The target is a DUF4258 domain-containing protein from Desulfonatronovibrionaceae.

Target sequence: MNTLVKMQEALEKRNIIWRRHVLSRMLERNISRDDVFNAIQDGEIIESYPEDKPYPSYLISGFSGNKRIHVVASWDDGAQAVYIITAYIPDEDHFQENGIARKARQ

Starting minibinder: SELEQVKYIKKELDKLIDKYENGEISAIDFLDDLEALIYELEKEFPSPVIDRFISLLLDAVEDKSDSLKEEDVEIAIEEIRDYTDRELKRLENQ

All structures and binding outcomes here are computed predictions, and none has been measured.

Trial 1, Leu58Tyr/Glu62Arg/Arg86Tyr, is strongly disfavored by the calculation. In the starting design, our first baseline, binder Leu58 and Glu62 rest against target His21, while binder Arg86 hydrogen-bonds to the backbone of target Glu51 and leans on target Lys53. The variant cannot be placed reliably, so the cause is unclear, though added bulk or the charge reversal could contribute.

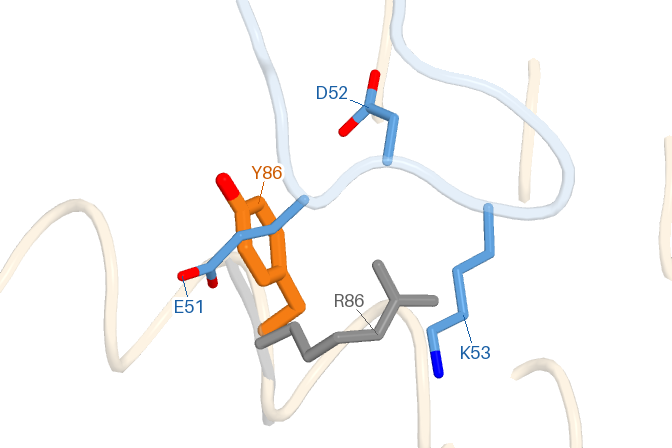
Arg86Tyr, laid onto the earlier pose near target Glu51, Asp52 and Lys53, with the old side chain gray, the new one orange and target residues blue. Dashes in these pictures mark polar contacts in a single prediction; the text counts only contacts that most of the models share.

In trial 2, Ser47Ile/Asp51Asn/Arg52Tyr, predicted affinity is much lower, again with no dependable binding mode. The swaps remove two complementary charges from helix 3: binder Asp51 pairs with target Arg25 and Arg29, and binder Arg52 with target Asp52. That seems a likelier cause than changing the binder's loop residue Ser47, which has no lasting contact.

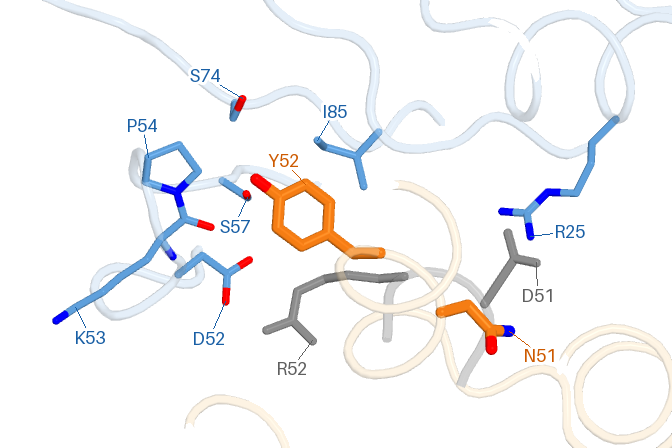
Arg52Tyr and Asp51Asn, laid onto the earlier pose near target Arg25, Asp52 and Ile85.

Trial 3, Leu56Ser/Asp59Asn/Glu62Asp, is predicted to weaken binding. Its placement is uncertain, but it gives up the leucine lying on target Ile85, neutralizes the partner of target Arg19 and shortens the side chain reaching target His21.

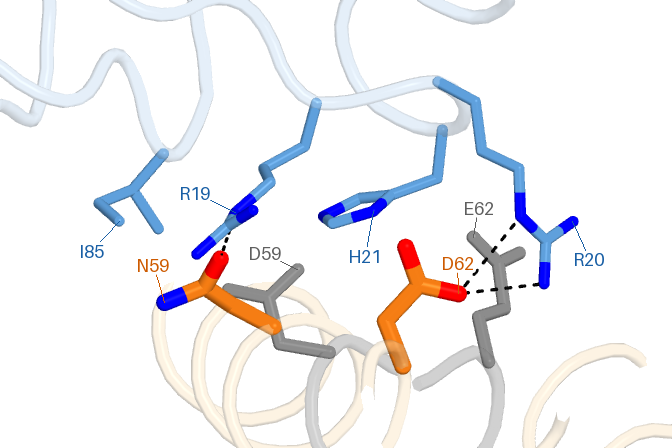
Asp59Asn and Glu62Asp beside target Arg19, Arg20, His21 and Ile85.

Trial 4, Ile38Leu/Val49Glu/Tyr83Arg, is predicted to boost binding greatly and becomes the baseline. Where valine had no regular partner, binder Glu49 forms salt bridges with target Arg102 and Arg105, despite sitting near target Glu47. Binder Leu38 stays off the interface, and Arg83 only grazes target Lys53 and Pro54. The new ion pairs are a plausible explanation, though no swap is tested alone.

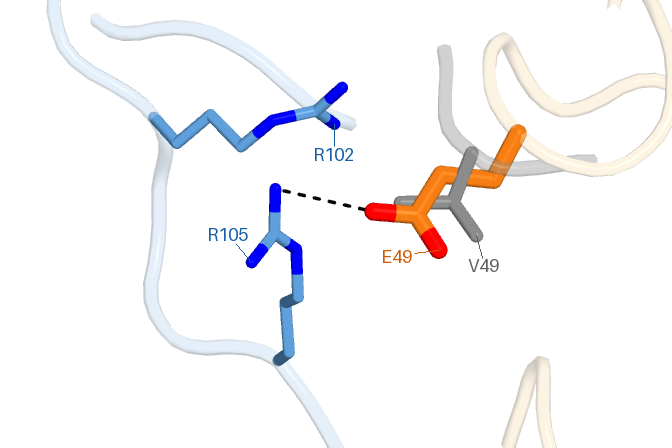
Val49Glu with target Arg102 and Arg105.

Trial 5, Glu2Leu/Ala60Val, is a better predicted binder, and both swaps are kept. Binder Glu2 only brushed target His94 and Gln106, and neither new side chain holds a contact. Binder Glu62 gains packing on target Arg19 while binder Tyr39 leaves target His21, but these shifts do little to explain the gain.

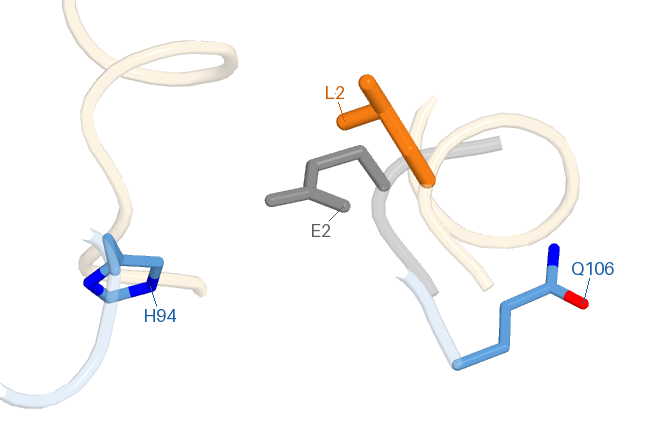
Glu2Leu near target His94 and Gln106.

The swaps in trial 6, Ser65Glu/Asp82Glu/Arg86Ile, are predicted to strengthen binding and join the baseline. Binder Glu65 reaches target Arg20 for a salt bridge that serine could not offer. On helix 4, Arg86 had put a positive charge beside target Lys53. Isoleucine removes that likely repulsion and packs against target Glu51 and Lys53, and binder Glu82 and Arg83 now settle against the lysine too.

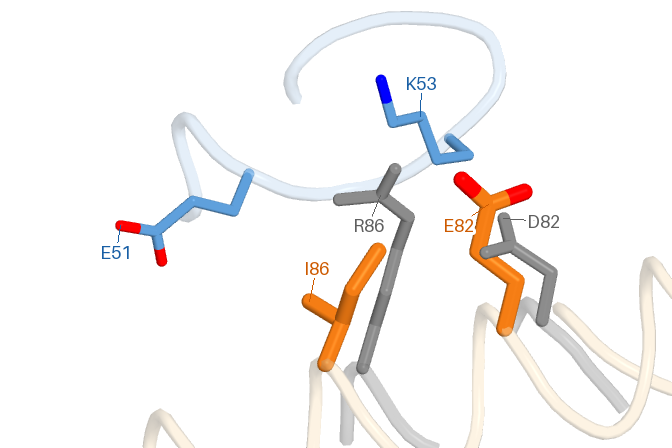
Arg86Ile and Asp82Glu with target Glu51 and Lys53.

Trial 7, Glu62Gln/Asp63Ser/Arg90Tyr, is a poorer predicted binder. Binder Gln62 loses the glutamate's packing on target Arg19 and its hydrogen bond to the target Arg20 backbone, and Ser63 cannot keep the salt bridge to target Arg19. Binder Tyr90 adds hydrogen bonds to target Tyr49, Glu51 and Asp52, apparently too little to offset removing acids from a basic patch.

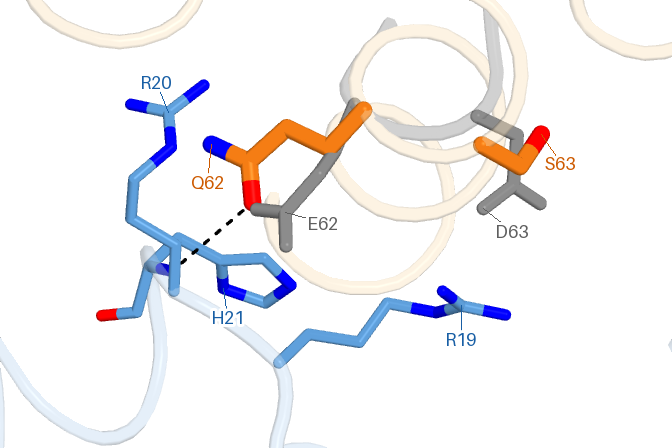
Glu62Gln and Asp63Ser facing target Arg19, Arg20 and His21.

With trial 8, Glu42Ala/Lys64Arg/Ile77Lys, predicted affinity is about unchanged, and the baseline stays. Binder positions 64 and 77 make no regular contact before or after. Alanine on helix 2 forfeits the Glu42 salt bridges to target Arg25 and Arg29, which therefore look dispensable, perhaps because binder Asp51 serves the same arginines.

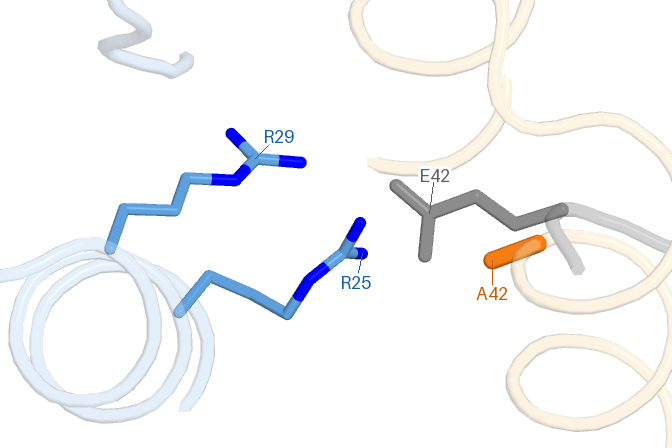
Glu42Ala near target Arg25 and Arg29.

Trial 9, Leu58Val/Asp59Glu/Glu65His, is predicted to diminish binding sharply. Binder Val58 still touches target His21, but Glu59 loses both the aspartate's salt bridge to target Arg19 and its hydrogen bond to that histidine. The charge is unchanged, so length seems to matter here. Binder His65 also lets go of target Arg20.

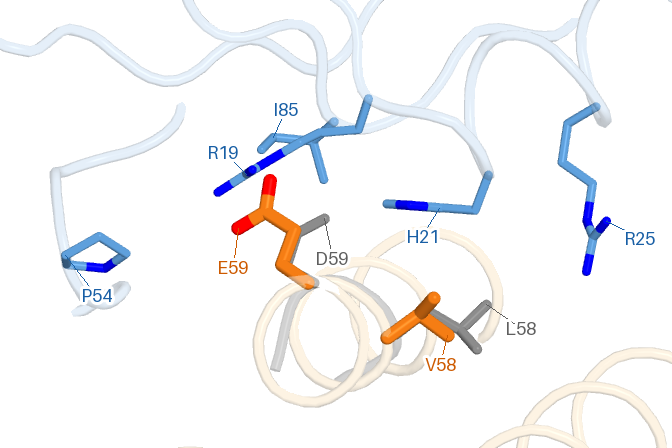
Asp59Glu and Leu58Val near target Arg19, His21 and Arg25.

Predicted affinity is far lower in trial 10, Ser55Asn/Glu62Lys/Asp63Glu. Binder Asn55 still sits on target Ile85, and Glu63 still pairs with target Arg19. Binder Lys62, however, merely skims target His21, where glutamate engaged the whole target stretch from Arg19 to His21, and binder Glu65 loses target Arg20. A positive charge probably suits this patch poorly.

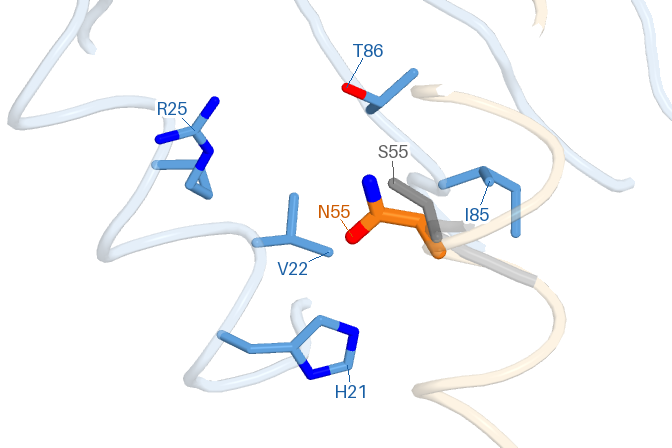
Ser55Asn among target His21, Arg25, Ile85 and Thr86.

The calculation disfavors trial 11, Glu49Gly/Leu58Tyr/Ile86Leu. The baseline's Glu49 no longer has a stable partner, so glycine removes no salt bridge, though it may loosen helix 3. Binder Tyr58 stays on target His21, but binder Asp59 loses its hydrogen bond there. Binder Leu86 keeps target Lys53 and drops target Glu51.

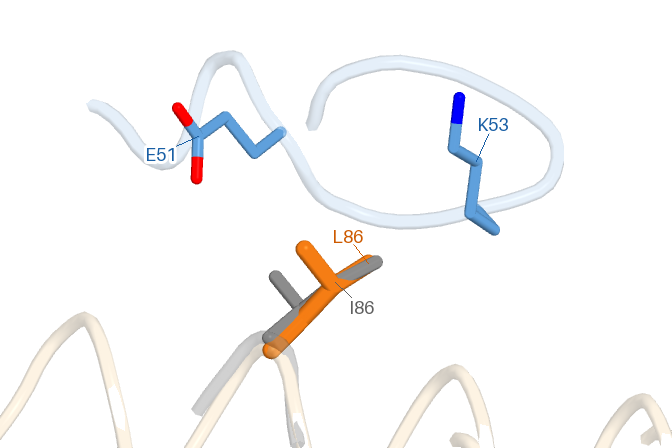
Ile86Leu with target Glu51 and Lys53.

Trial 12, Arg52Ile/Asp63Gly/Ile86Phe, is a much poorer predicted binder, with no trustworthy arrangement on the target. Binder Arg52 normally lies over target Tyr49 and Val72 while pairing with target Asp52, and isoleucine cannot supply that charge. Glycine also deletes a salt bridge to target Arg19, and phenylalanine adds bulk by target Lys53, so the blame may be shared.

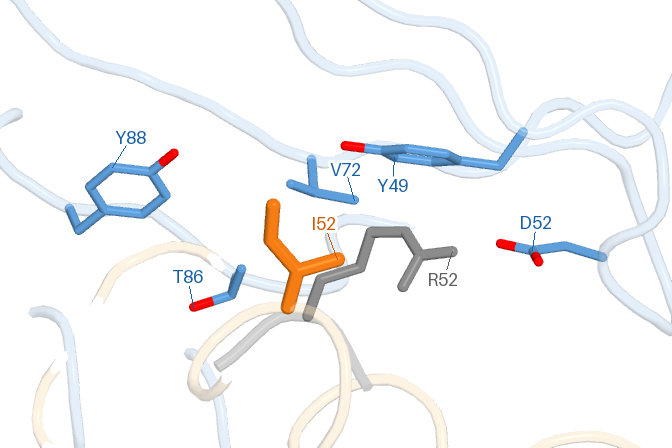
Arg52Ile near target Tyr49, Asp52 and Val72.

For trial 13, Leu56Pro/Leu58Met/Asp59Ala, predicted affinity is lower. Binder Met58 keeps the contact with target His21. Binder Pro56 retains target Ile85 but not target Asp52, and may distort helix 3. Binder Ala59 touches target Arg19 but can form neither of the aspartate's polar interactions.

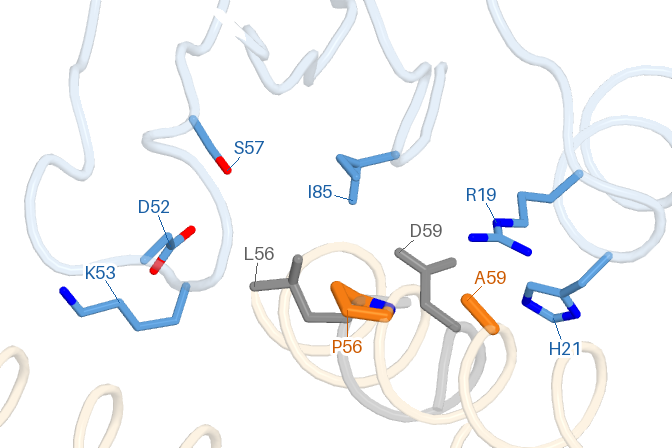
Asp59Ala and Leu56Pro near target Arg19, His21, Asp52 and Ile85.

Trial 14, Glu42Asn/Leu58Glu/Ile86Val, leaves predicted binding essentially level and is not adopted. Binder Asn42 gives up its position's salt bridges, and binder Asp51 loses target Arg25. Binder Glu58 picks up that arginine and hydrogen-bonds to target His21, possibly compensating. Binder Val86 holds target Glu51 but releases target Lys53.

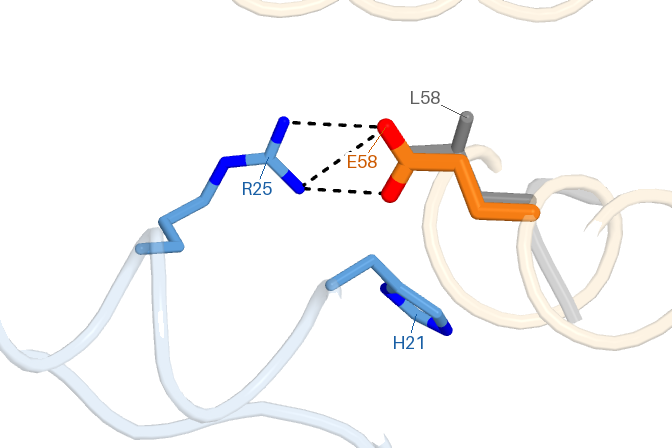
Leu58Glu with target His21 and Arg25.

Trial 15, Arg52Leu/Asp59Asn/Glu65Ile, is predicted to weaken binding substantially. Binder Leu52 packs on target Tyr49, Val72 and Ile85, and Asn59 hydrogen-bonds to target Arg19 and His21, while Ile65 hardly reaches target Arg20. Each swap nonetheless erases a salt bridge, which suggests that packing and neutral hydrogen bonds do not make up for these charges.

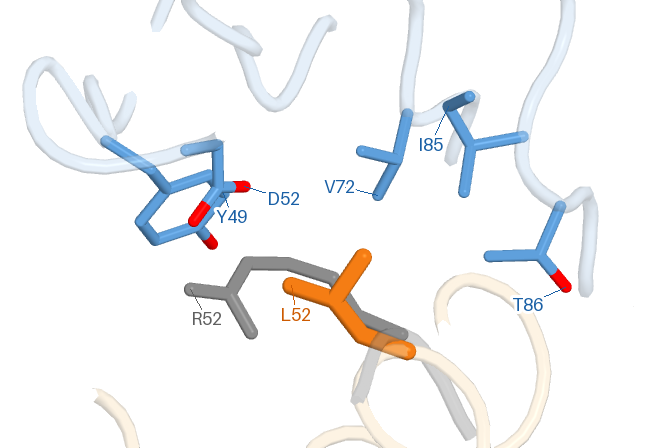
Arg52Leu among target Tyr49, Asp52, Val72 and Ile85.

Trial 16, Leu2Pro/Glu42Arg/Asp59Gly, is disfavored by the calculation. Binder Pro2 gains a contact with target Arg105, but Gly59 all but abandons target Arg19 and His21. Binder Arg42 puts a like charge against target Arg25, which may cost more than the neutral replacements did.

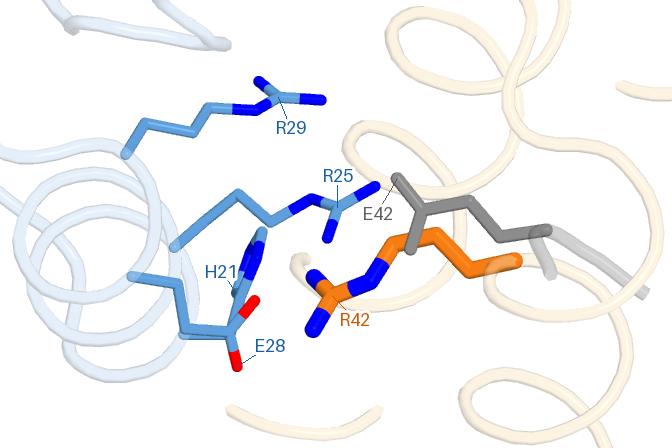
Glu42Arg near target Arg25, Glu28 and Arg29.

A large drop in predicted affinity follows Glu65Asp/Glu82Arg/Ile86Asp in trial 17. Binder Asp65 keeps the charge but appears too short to reach target Arg20. On helix 4, Arg82 and Asp86 make only glancing contact with target Lys53, and binder Arg83 slips off it as well.

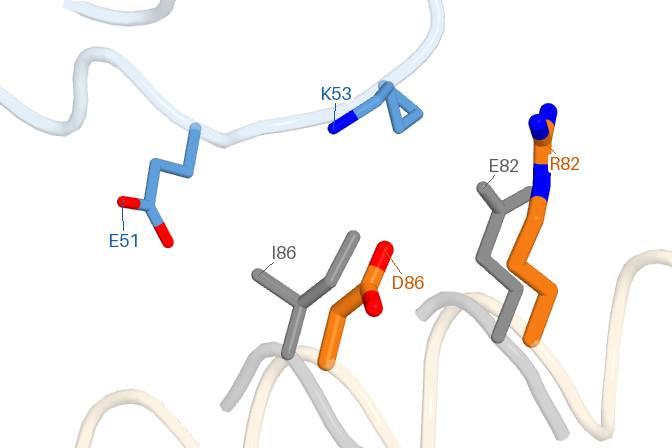
Ile86Asp and Glu82Arg near target Glu51 and Lys53.

Trial 18, Glu49Gln/Leu58Ile/Arg83Leu, is predicted to diminish binding. Binder Gln49 gains a hydrogen bond to target Arg102, while Ile58 and Leu83 preserve the packing on target His21 and Lys53, respectively. Binder Glu62 comes away from target Arg19, but the contacts offer no clear explanation.

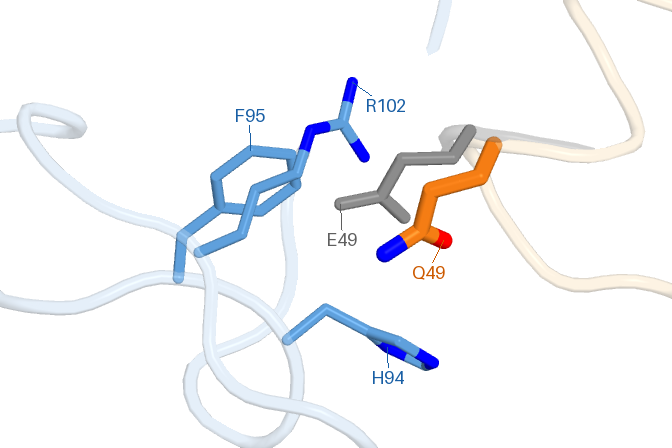
Glu49Gln near target His94, Phe95 and Arg102.

The best design is the baseline from trial 6, a far better predicted binder than the start, with a confidently modelled interface. It carries Glu2Leu/Ile38Leu/Val49Glu/Ala60Val/Ser65Glu/Asp82Glu/Tyr83Arg/Arg86Ile.

Final sequence: SLLEQVKYIKKELDKLIDKYENGEISAIDFLDDLEALLYELEKEFPSPEIDRFISLLLDVVEDKEDSLKEEDVEIAIEEIRERTDIELKRLENQ

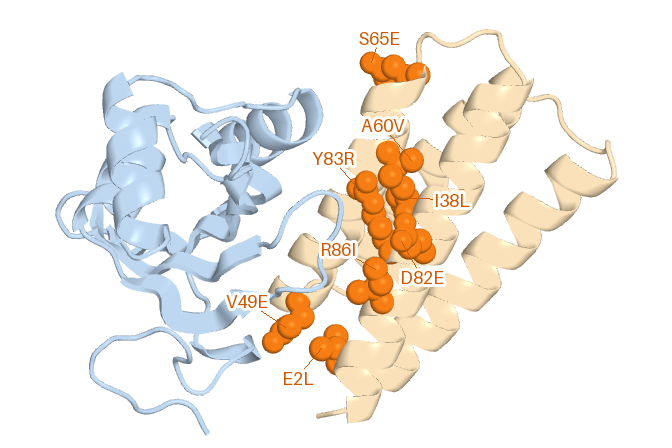
The final complex, with the target pale blue, the binder pale orange and side chains that differ from the start as orange spheres.

Since the swaps always come in groups, lessons about single positions are inferences. The predictions favor an acidic face on binder helix 3 against target Arg19, Arg20 and His21: aspartate at 59, glutamate at 62 and 65, and an acid at 63. They also favor keeping binder Arg52, which combines packing on target Tyr49 and Val72 with a salt bridge to target Asp52.

Nearby, the favored design uses binder Asp51 against target Arg25 and Arg29, Ser55 and Leu56 against target Ile85, and Pro48 against target Tyr88, His94 and Phe95. Binder Glu49 arrives with the largest predicted gain, although its salt bridges do not persist. On helix 4, the predictions favor a branched hydrophobic residue at 86, isoleucine or perhaps valine, with Glu82 and Arg83 alongside target Lys53. Binder position 42 tolerates alanine or asparagine, and 58 can take glutamate in at least one combination.

The predictions argue against positive charges at binder positions 42 and 62, neutralizing 52, 59 or 65, changing the length of the acids at 59, 62 and 65, aromatics or aspartate at 86, and glycine or proline swaps within helix 3.